The target is the sulfur carrier subunit of molybdopterin synthase from Alphaproteobacteria, a small protein involved in making the molybdenum cofactor.

Target sequence: MIRVEVNMHGNLRRFLPDGVGSIQLDLPDGTTVINVIDSLSAEHEVWLASIGDMVVPLSAEVKDGAELNFFPYLEGG

The starting design, a 73-residue minibinder: MSERSRKIRAFVRDAVRYYFESKEGFEVTEDELRDQIRDAVFAVFGIESDADKKKYSKVVNEAFDEYVALYLQ

The site on the target combines hydrophobic strand residues (W47, L48, F71), a loop carrying D53 and V55, and the tail from Y73 to G77. The binder meets it with helices 1 and 2 and the loop between them. All structures and outcomes here are computed, with nothing measured in a laboratory. Each candidate is made from, and compared with, the best design so far, called the working design.

## Candidate 1: position 24

Introduced into the working design, E24->M produces no net change in predicted binding. The loop glutamate only grazes target Y73, and methionine finds no lasting partner, so little is at stake. E24 stays.

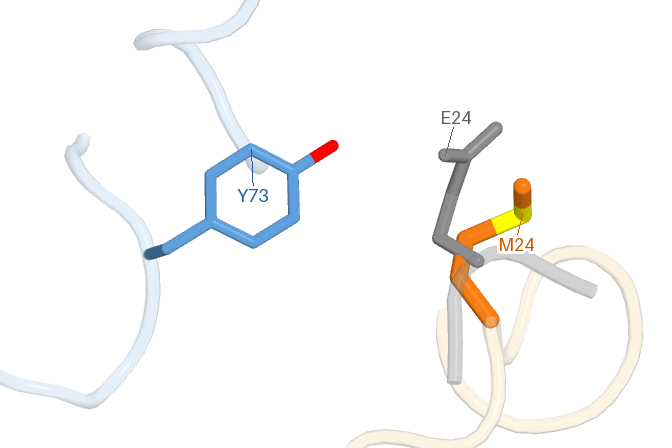
E24->M beside target Y73, with the old side chain gray, the new one orange and target residues blue. These views use one predicted model apiece and draw its polar contacts as dashes; only those that persist from model to model count as bonds in the text.

## Candidate 2: position 36

Relative to the working design, Q36->W makes the modelled interaction weaker. This helix 2 glutamine lies against target W47 and L74 and hydrogen-bonds to the backbone of P72. Tryptophan adds target L48 and F71 but gives up that bond, while binder I37 and A43 lose contacts, suggesting that its bulk disturbs the helix's fit. Q36 stays.

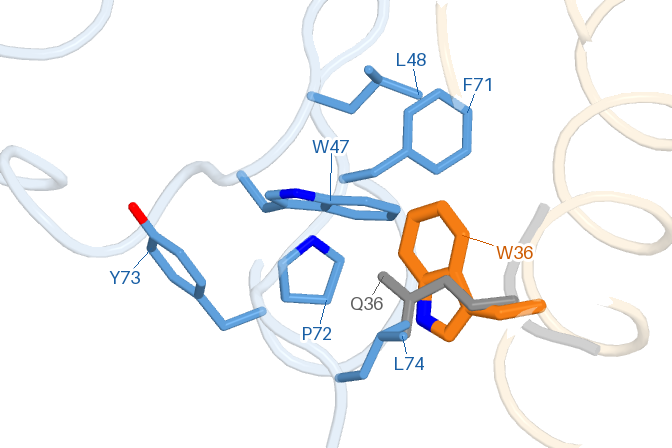
Q36->W among target W47, L48, F71, P72 and L74.

## Candidate 3: position 19

In predicted binding, Y19->H makes the binder superior to the working design. Both rings merely brush target W47 from helix 1, and binder V28 and L33 ease away from target L74 and W47, respectively. These contacts do not explain the gain. H19 is carried forward.

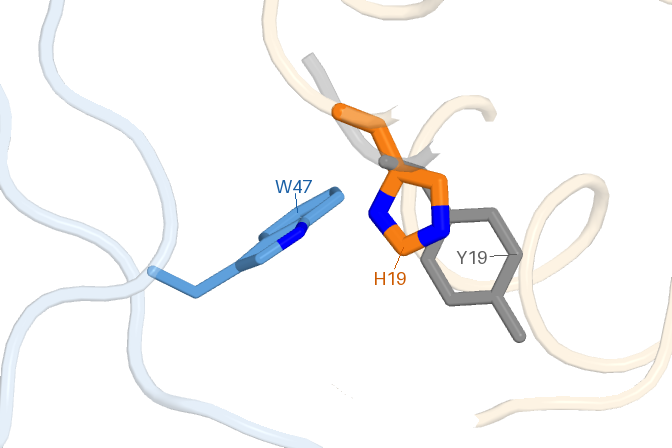
Y19->H beside target W47.

## Candidate 4: positions 14, 33, 40 and 44

Introducing D14->E + L33->I + A40->D + V44->L greatly decreases predicted affinity, and the binder can no longer be placed reliably. Putting a carboxylate where A40 meets target F71 is a plausible cause, but no substitution is isolated. All are discarded.

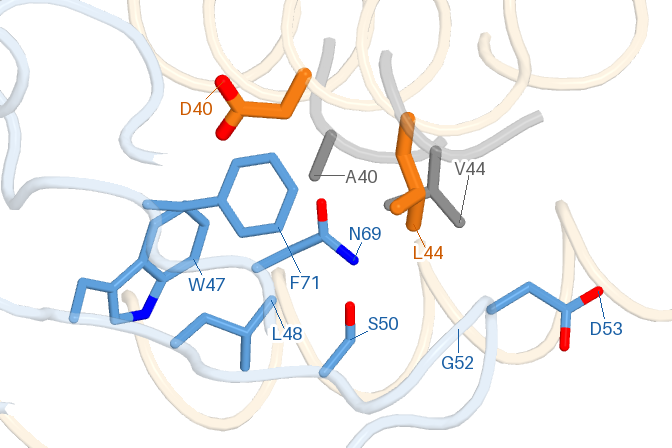
V44->L and A40->D with target W47, L48, D53, N69 and F71.

## Candidate 5: position 26

In the working design, F26->M produces no net change in computed binding. Methionine preserves the loop's contacts with target Y73 and L74 and adds W47, so a flexible hydrophobic chain seems able to stand in for the ring. F26 stays.

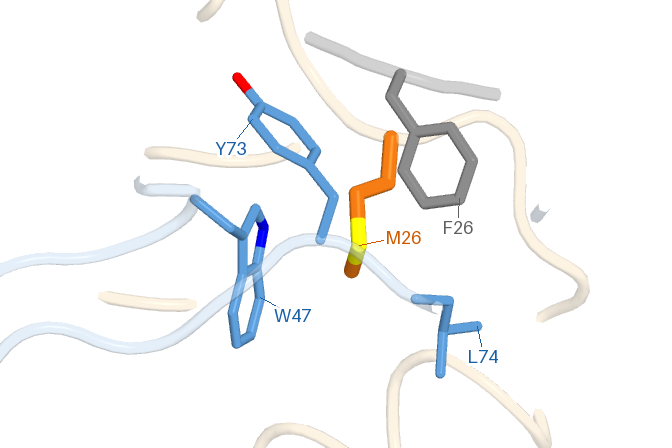
F26->M with target W47, Y73 and L74.

## Candidate 6: position 40

A40->I makes the predicted interaction much weaker. Alanine on helix 2 rests against target F71, and isoleucine also reaches W47 and L48. Some contacts form elsewhere, but binder I37, A43 and V44 each lose a partner, as though the branched side chain shifts its helix. A40 stays.

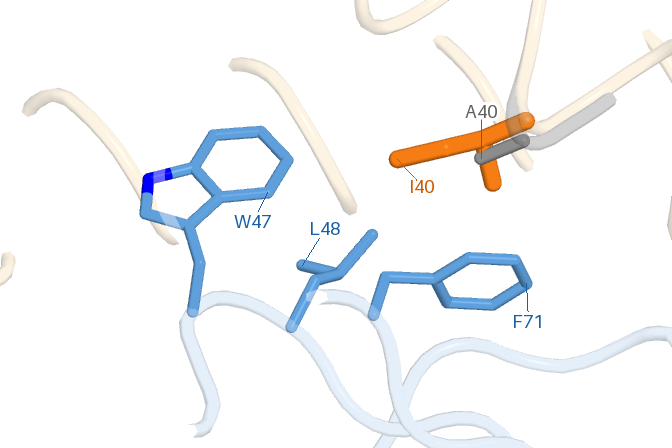
A40->I with target W47, L48 and F71.

## Candidate 7: position 36

In expected binding, Q36->Y makes the binder far inferior to the working design. Tyrosine keeps contact with target W47 and L74, and both touches P72 and hydrogen-bonds to its backbone. These seemingly favorable contacts leave the loss unexplained. Q36 stays.

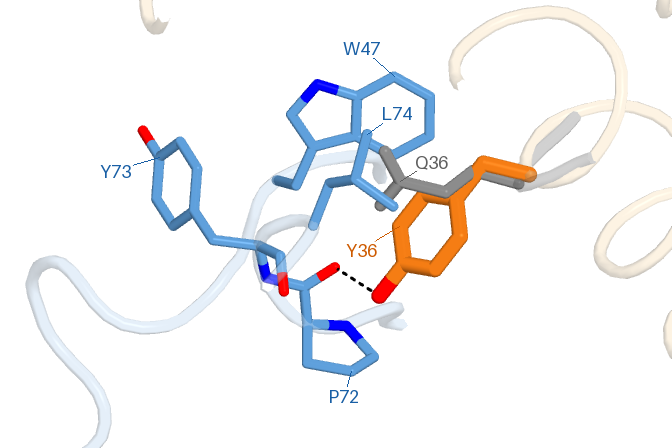
Q36->Y with target W47, P72, Y73 and L74.

## Candidate 8: position 45

Introducing F45->A sharply decreases predicted affinity. The helix 2 phenylalanine lies against target D53, whereas alanine makes no lasting contact. The ring probably covers this part of the site in a way a methyl group cannot. F45 stays.

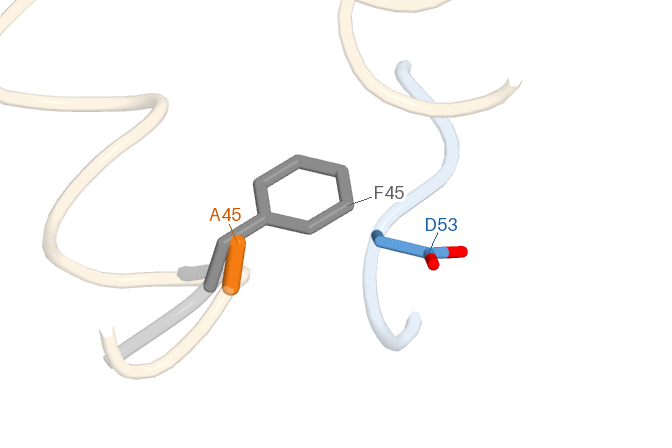
F45->A beside target D53.

## Candidate 9: positions 11, 18, 26 and 36

Together, F11->L + Y18->W + F26->Y + Q36->E produce a loss in predicted binding. Binder W18 hydrogen-bonds to the target backbone at W47, and binder Y26 and E36 do so at L74. However, binder L11 only skims target D53 and V55, which F11 engaged along with L48. That lost packing may outweigh the new bonds, though the effects cannot be separated. The set is dropped.

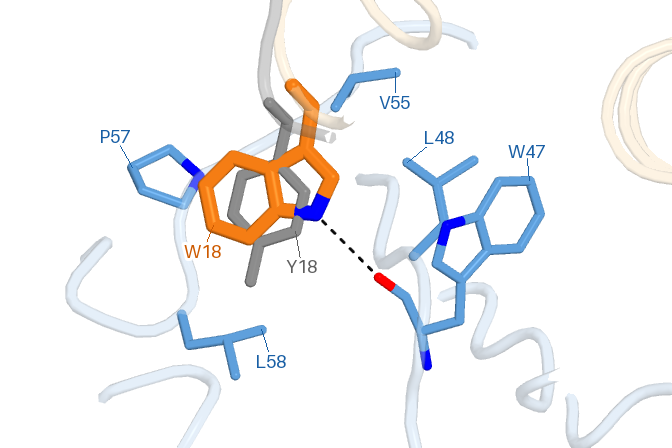
Y18->W with target W47, L48, V55, P57 and L58.

## Candidate 10: position 45

Relative to the working design, F45->R makes the computed interaction weaker. Arginine replaces the ring's packing against target D53 with a salt bridge. It costs less than alanine did, but the charge pair apparently cannot make up for the aromatic surface. F45 stays.

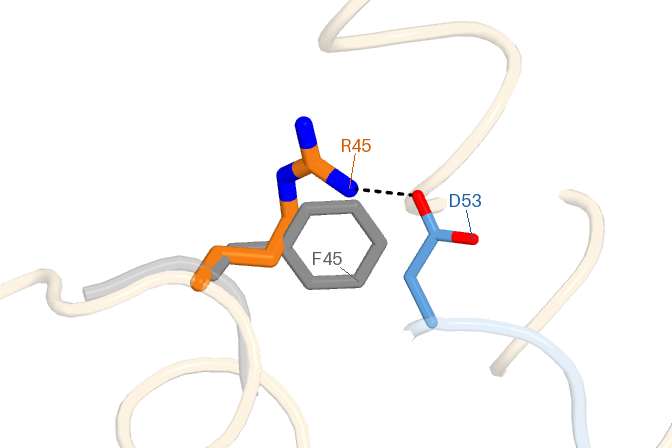
F45->R beside target D53.

## Candidate 11: position 40

In modelled binding, A40->W leaves the binder far inferior. The indole extends beyond target F71 to W47 and L48, while binder E32, A43 and V44 lose contacts along helix 2. As with isoleucine, crowding in these surroundings is a likely reason. A40 stays.

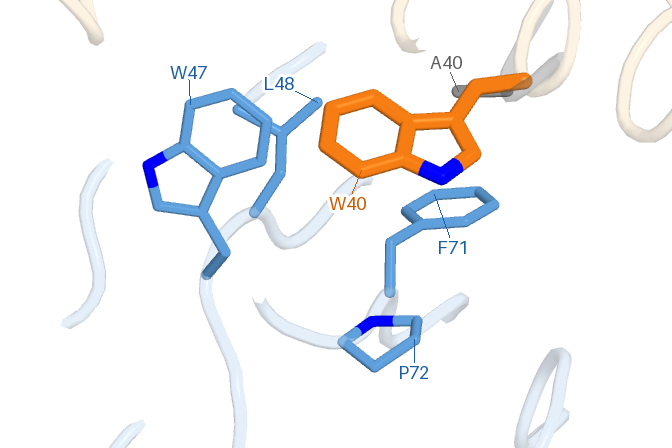
A40->W with target W47, L48, F71 and P72.

## Candidate 12: positions 18, 23, 36 and 66

Introducing Y18->L + K23->R + Q36->Y + E66->Y leaves predicted affinity about unchanged. On helix 1, leucine adds target W47 to the existing L48 contact, and binder Y36 hydrogen-bonds to the backbone of target P72. Binder positions 23 and 66 have no stable target contact before or after. Something offsets the large cost of Y36 alone, plausibly L18, which also touches target W47. None is kept.

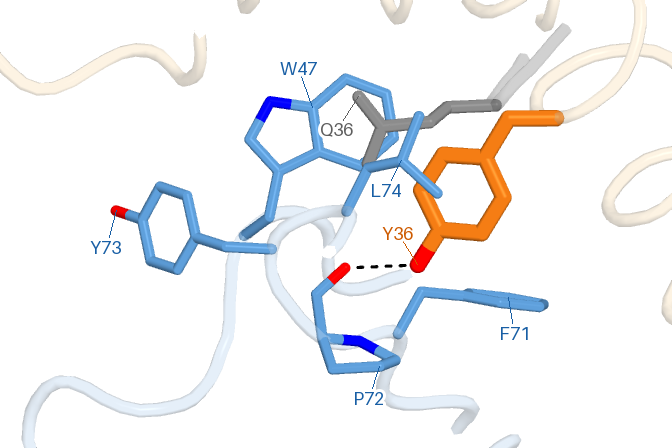
Q36->Y with target W47, F71, P72, Y73 and L74.

## Candidate 13: position 36

Placed in the working design, Q36->E produces no net change in expected binding. Glutamate has nearly the shape of glutamine and likewise lies against target W47 and L74, so the charge appears tolerated. Q36 stays.

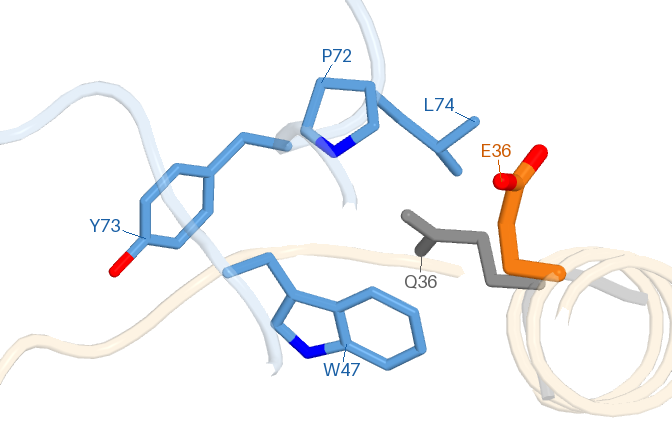
Q36->E with target W47, P72, Y73 and L74.

## Candidate 14: position 45

F45->D makes the predicted interaction much weaker. It removes the ring from target D53 and sets a negative charge near that carboxylate. Lost packing and repulsion probably both contribute, consistent with the milder loss from arginine. F45 stays.

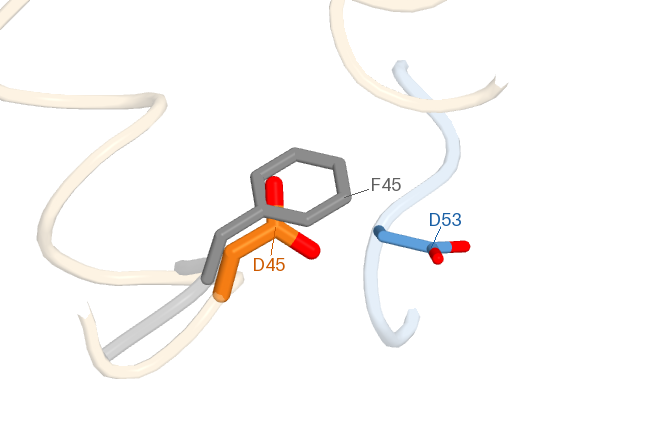
F45->D beside target D53.

## Candidate 15: position 11

In computed binding, F11->W makes the binder inferior to the working design. From helix 1, phenylalanine covers target L48, D53 and V55, and tryptophan spreads onto S50, M54 and F71 too. Binder A43 and V44 lose target F71 and N69, respectively, so the larger ring may gain ground at the expense of helix 2. F11 stays.

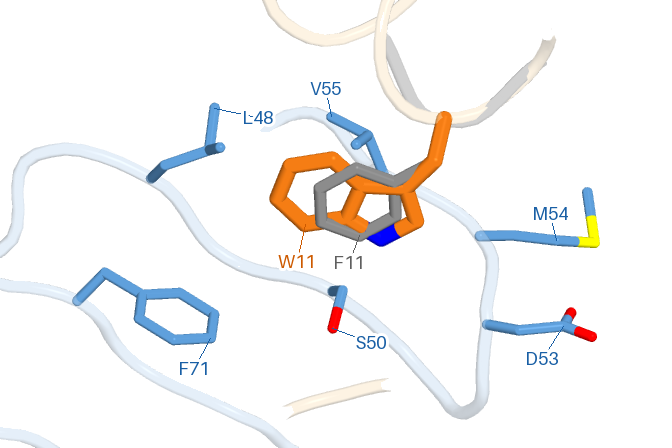
F11->W with target L48, S50, D53, M54, V55 and F71.

## Candidate 16: positions 18, 25, 26 and 40

Introducing Y18->L + G25->K + F26->M + A40->I increases predicted affinity. Binder L18, M26 and I40 each add target W47 to their predecessors' contacts, while K25 in the loop has no steady partner. Binder F11 gains target S50 and M54, although binder A15, E32 and V44 lose contacts.

I40, so costly alone, no longer touches target L48, and binder I37 and A43 keep their contacts. The slimmer residues at 18 and 26 may let it settle differently, but the credit belongs to the set. All four are carried forward.

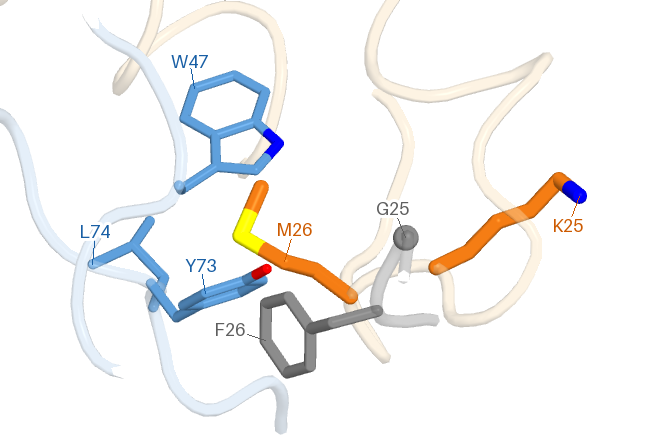
F26->M and G25->K with target W47, Y73 and L74.

## Candidate 17: position 36

Introduced into this working design, Q36->Y produces a gain in predicted binding. Both residues touch target W47 and L74 and hydrogen-bond to the backbone of P72, so the contacts alone do not explain it. The same substitution was very costly in candidate 7, which suggests that repacking around target W47 now accommodates the ring. Y36 is carried forward.

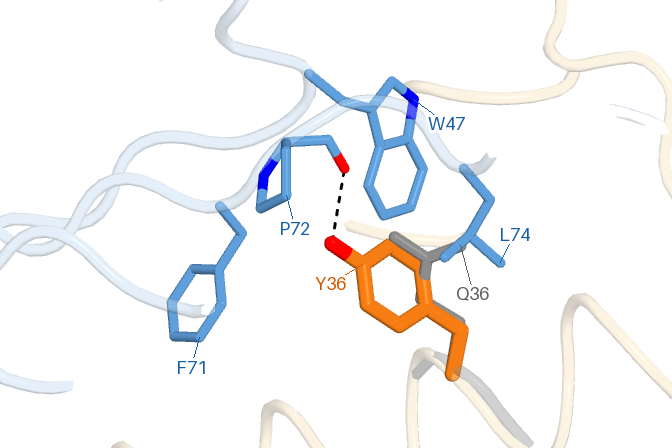
Q36->Y with target W47, F71, P72 and L74.

## Candidate 18: position 27

E27->K makes the modelled interaction neither stronger nor weaker. The loop glutamate grazes target G76 and G77, and lysine grazes only G76, probably too loosely for the charge to matter. E27 stays.

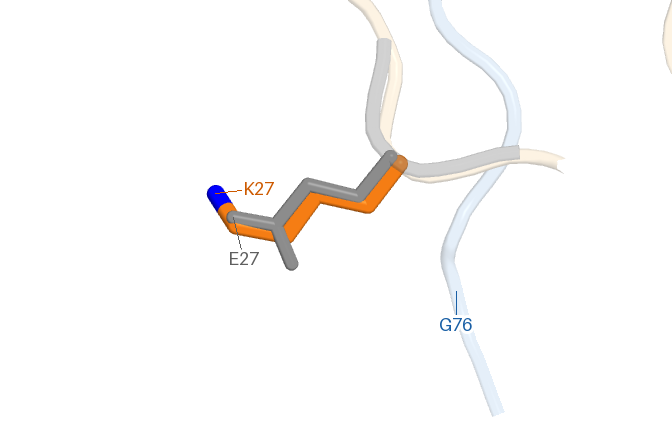
E27->K beside target G76.

## Candidate 19: position 40

In predicted binding, I40->H makes the binder far inferior to the working design. Histidine keeps target W47 and F71 and adds L48, while binder F11 loses target S50, D53 and M54. A rigid, polar ring seems poorly suited to this hydrophobic spot. I40 stays.

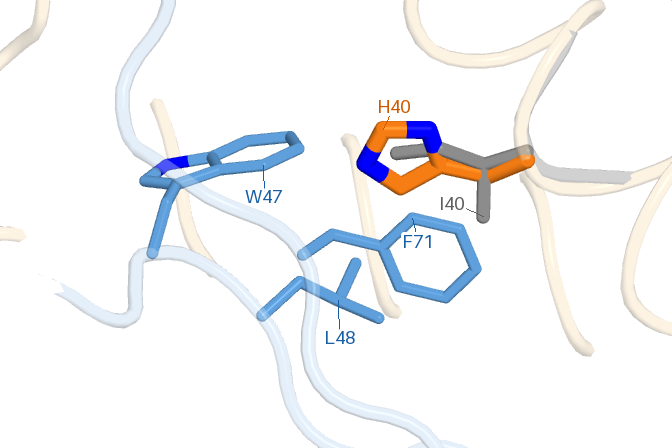
I40->H with target W47, L48 and F71.

## The resulting design

The best design is candidate 17, carrying Y18->L + Y19->H + G25->K + F26->M + Q36->Y + A40->I. It is predicted to bind far better than the start, with a confidently modelled interface.

Final sequence: MSERSRKIRAFVRDAVRLHFESKEKMEVTEDELRDYIRDIVFAVFGIESDADKKKYSKVVNEAFDEYVALYLQ

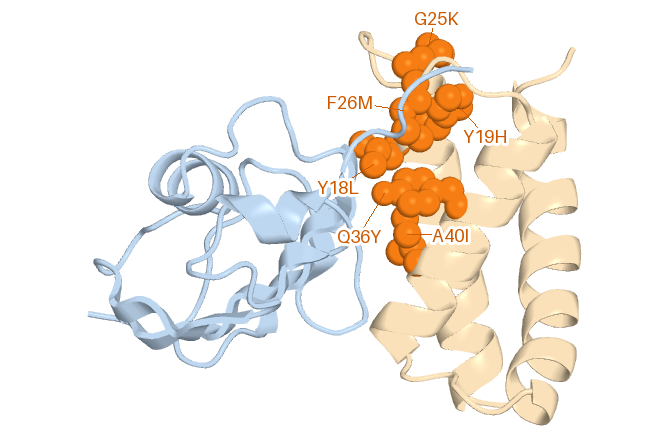
The final complex, with the target pale blue, the binder pale orange and side chains that differ from the start as orange spheres.

The predictions favor a binder that surrounds target W47 with mutually compatible, largely hydrophobic side chains. Binder L18 also covers target L48, M26 reaches target Y73 and L74, I40 rests on target F71, and Y36 hydrogen-bonds to the backbone of target P72. These are best treated as a group, since I40 and Y36 are each strongly disfavored without the accompanying substitutions. Histidine is preferred to tyrosine at binder position 19, for reasons the contacts do not reveal.

Near target D53, the predictions favor phenylalanine at binder positions 11 and 45, alongside the unaltered salt bridge from binder K7. They disfavor tryptophan at binder positions 11, 36 and 40, histidine at 40, and small or charged residues at 45, even where the replacement offers extra contacts or a salt bridge.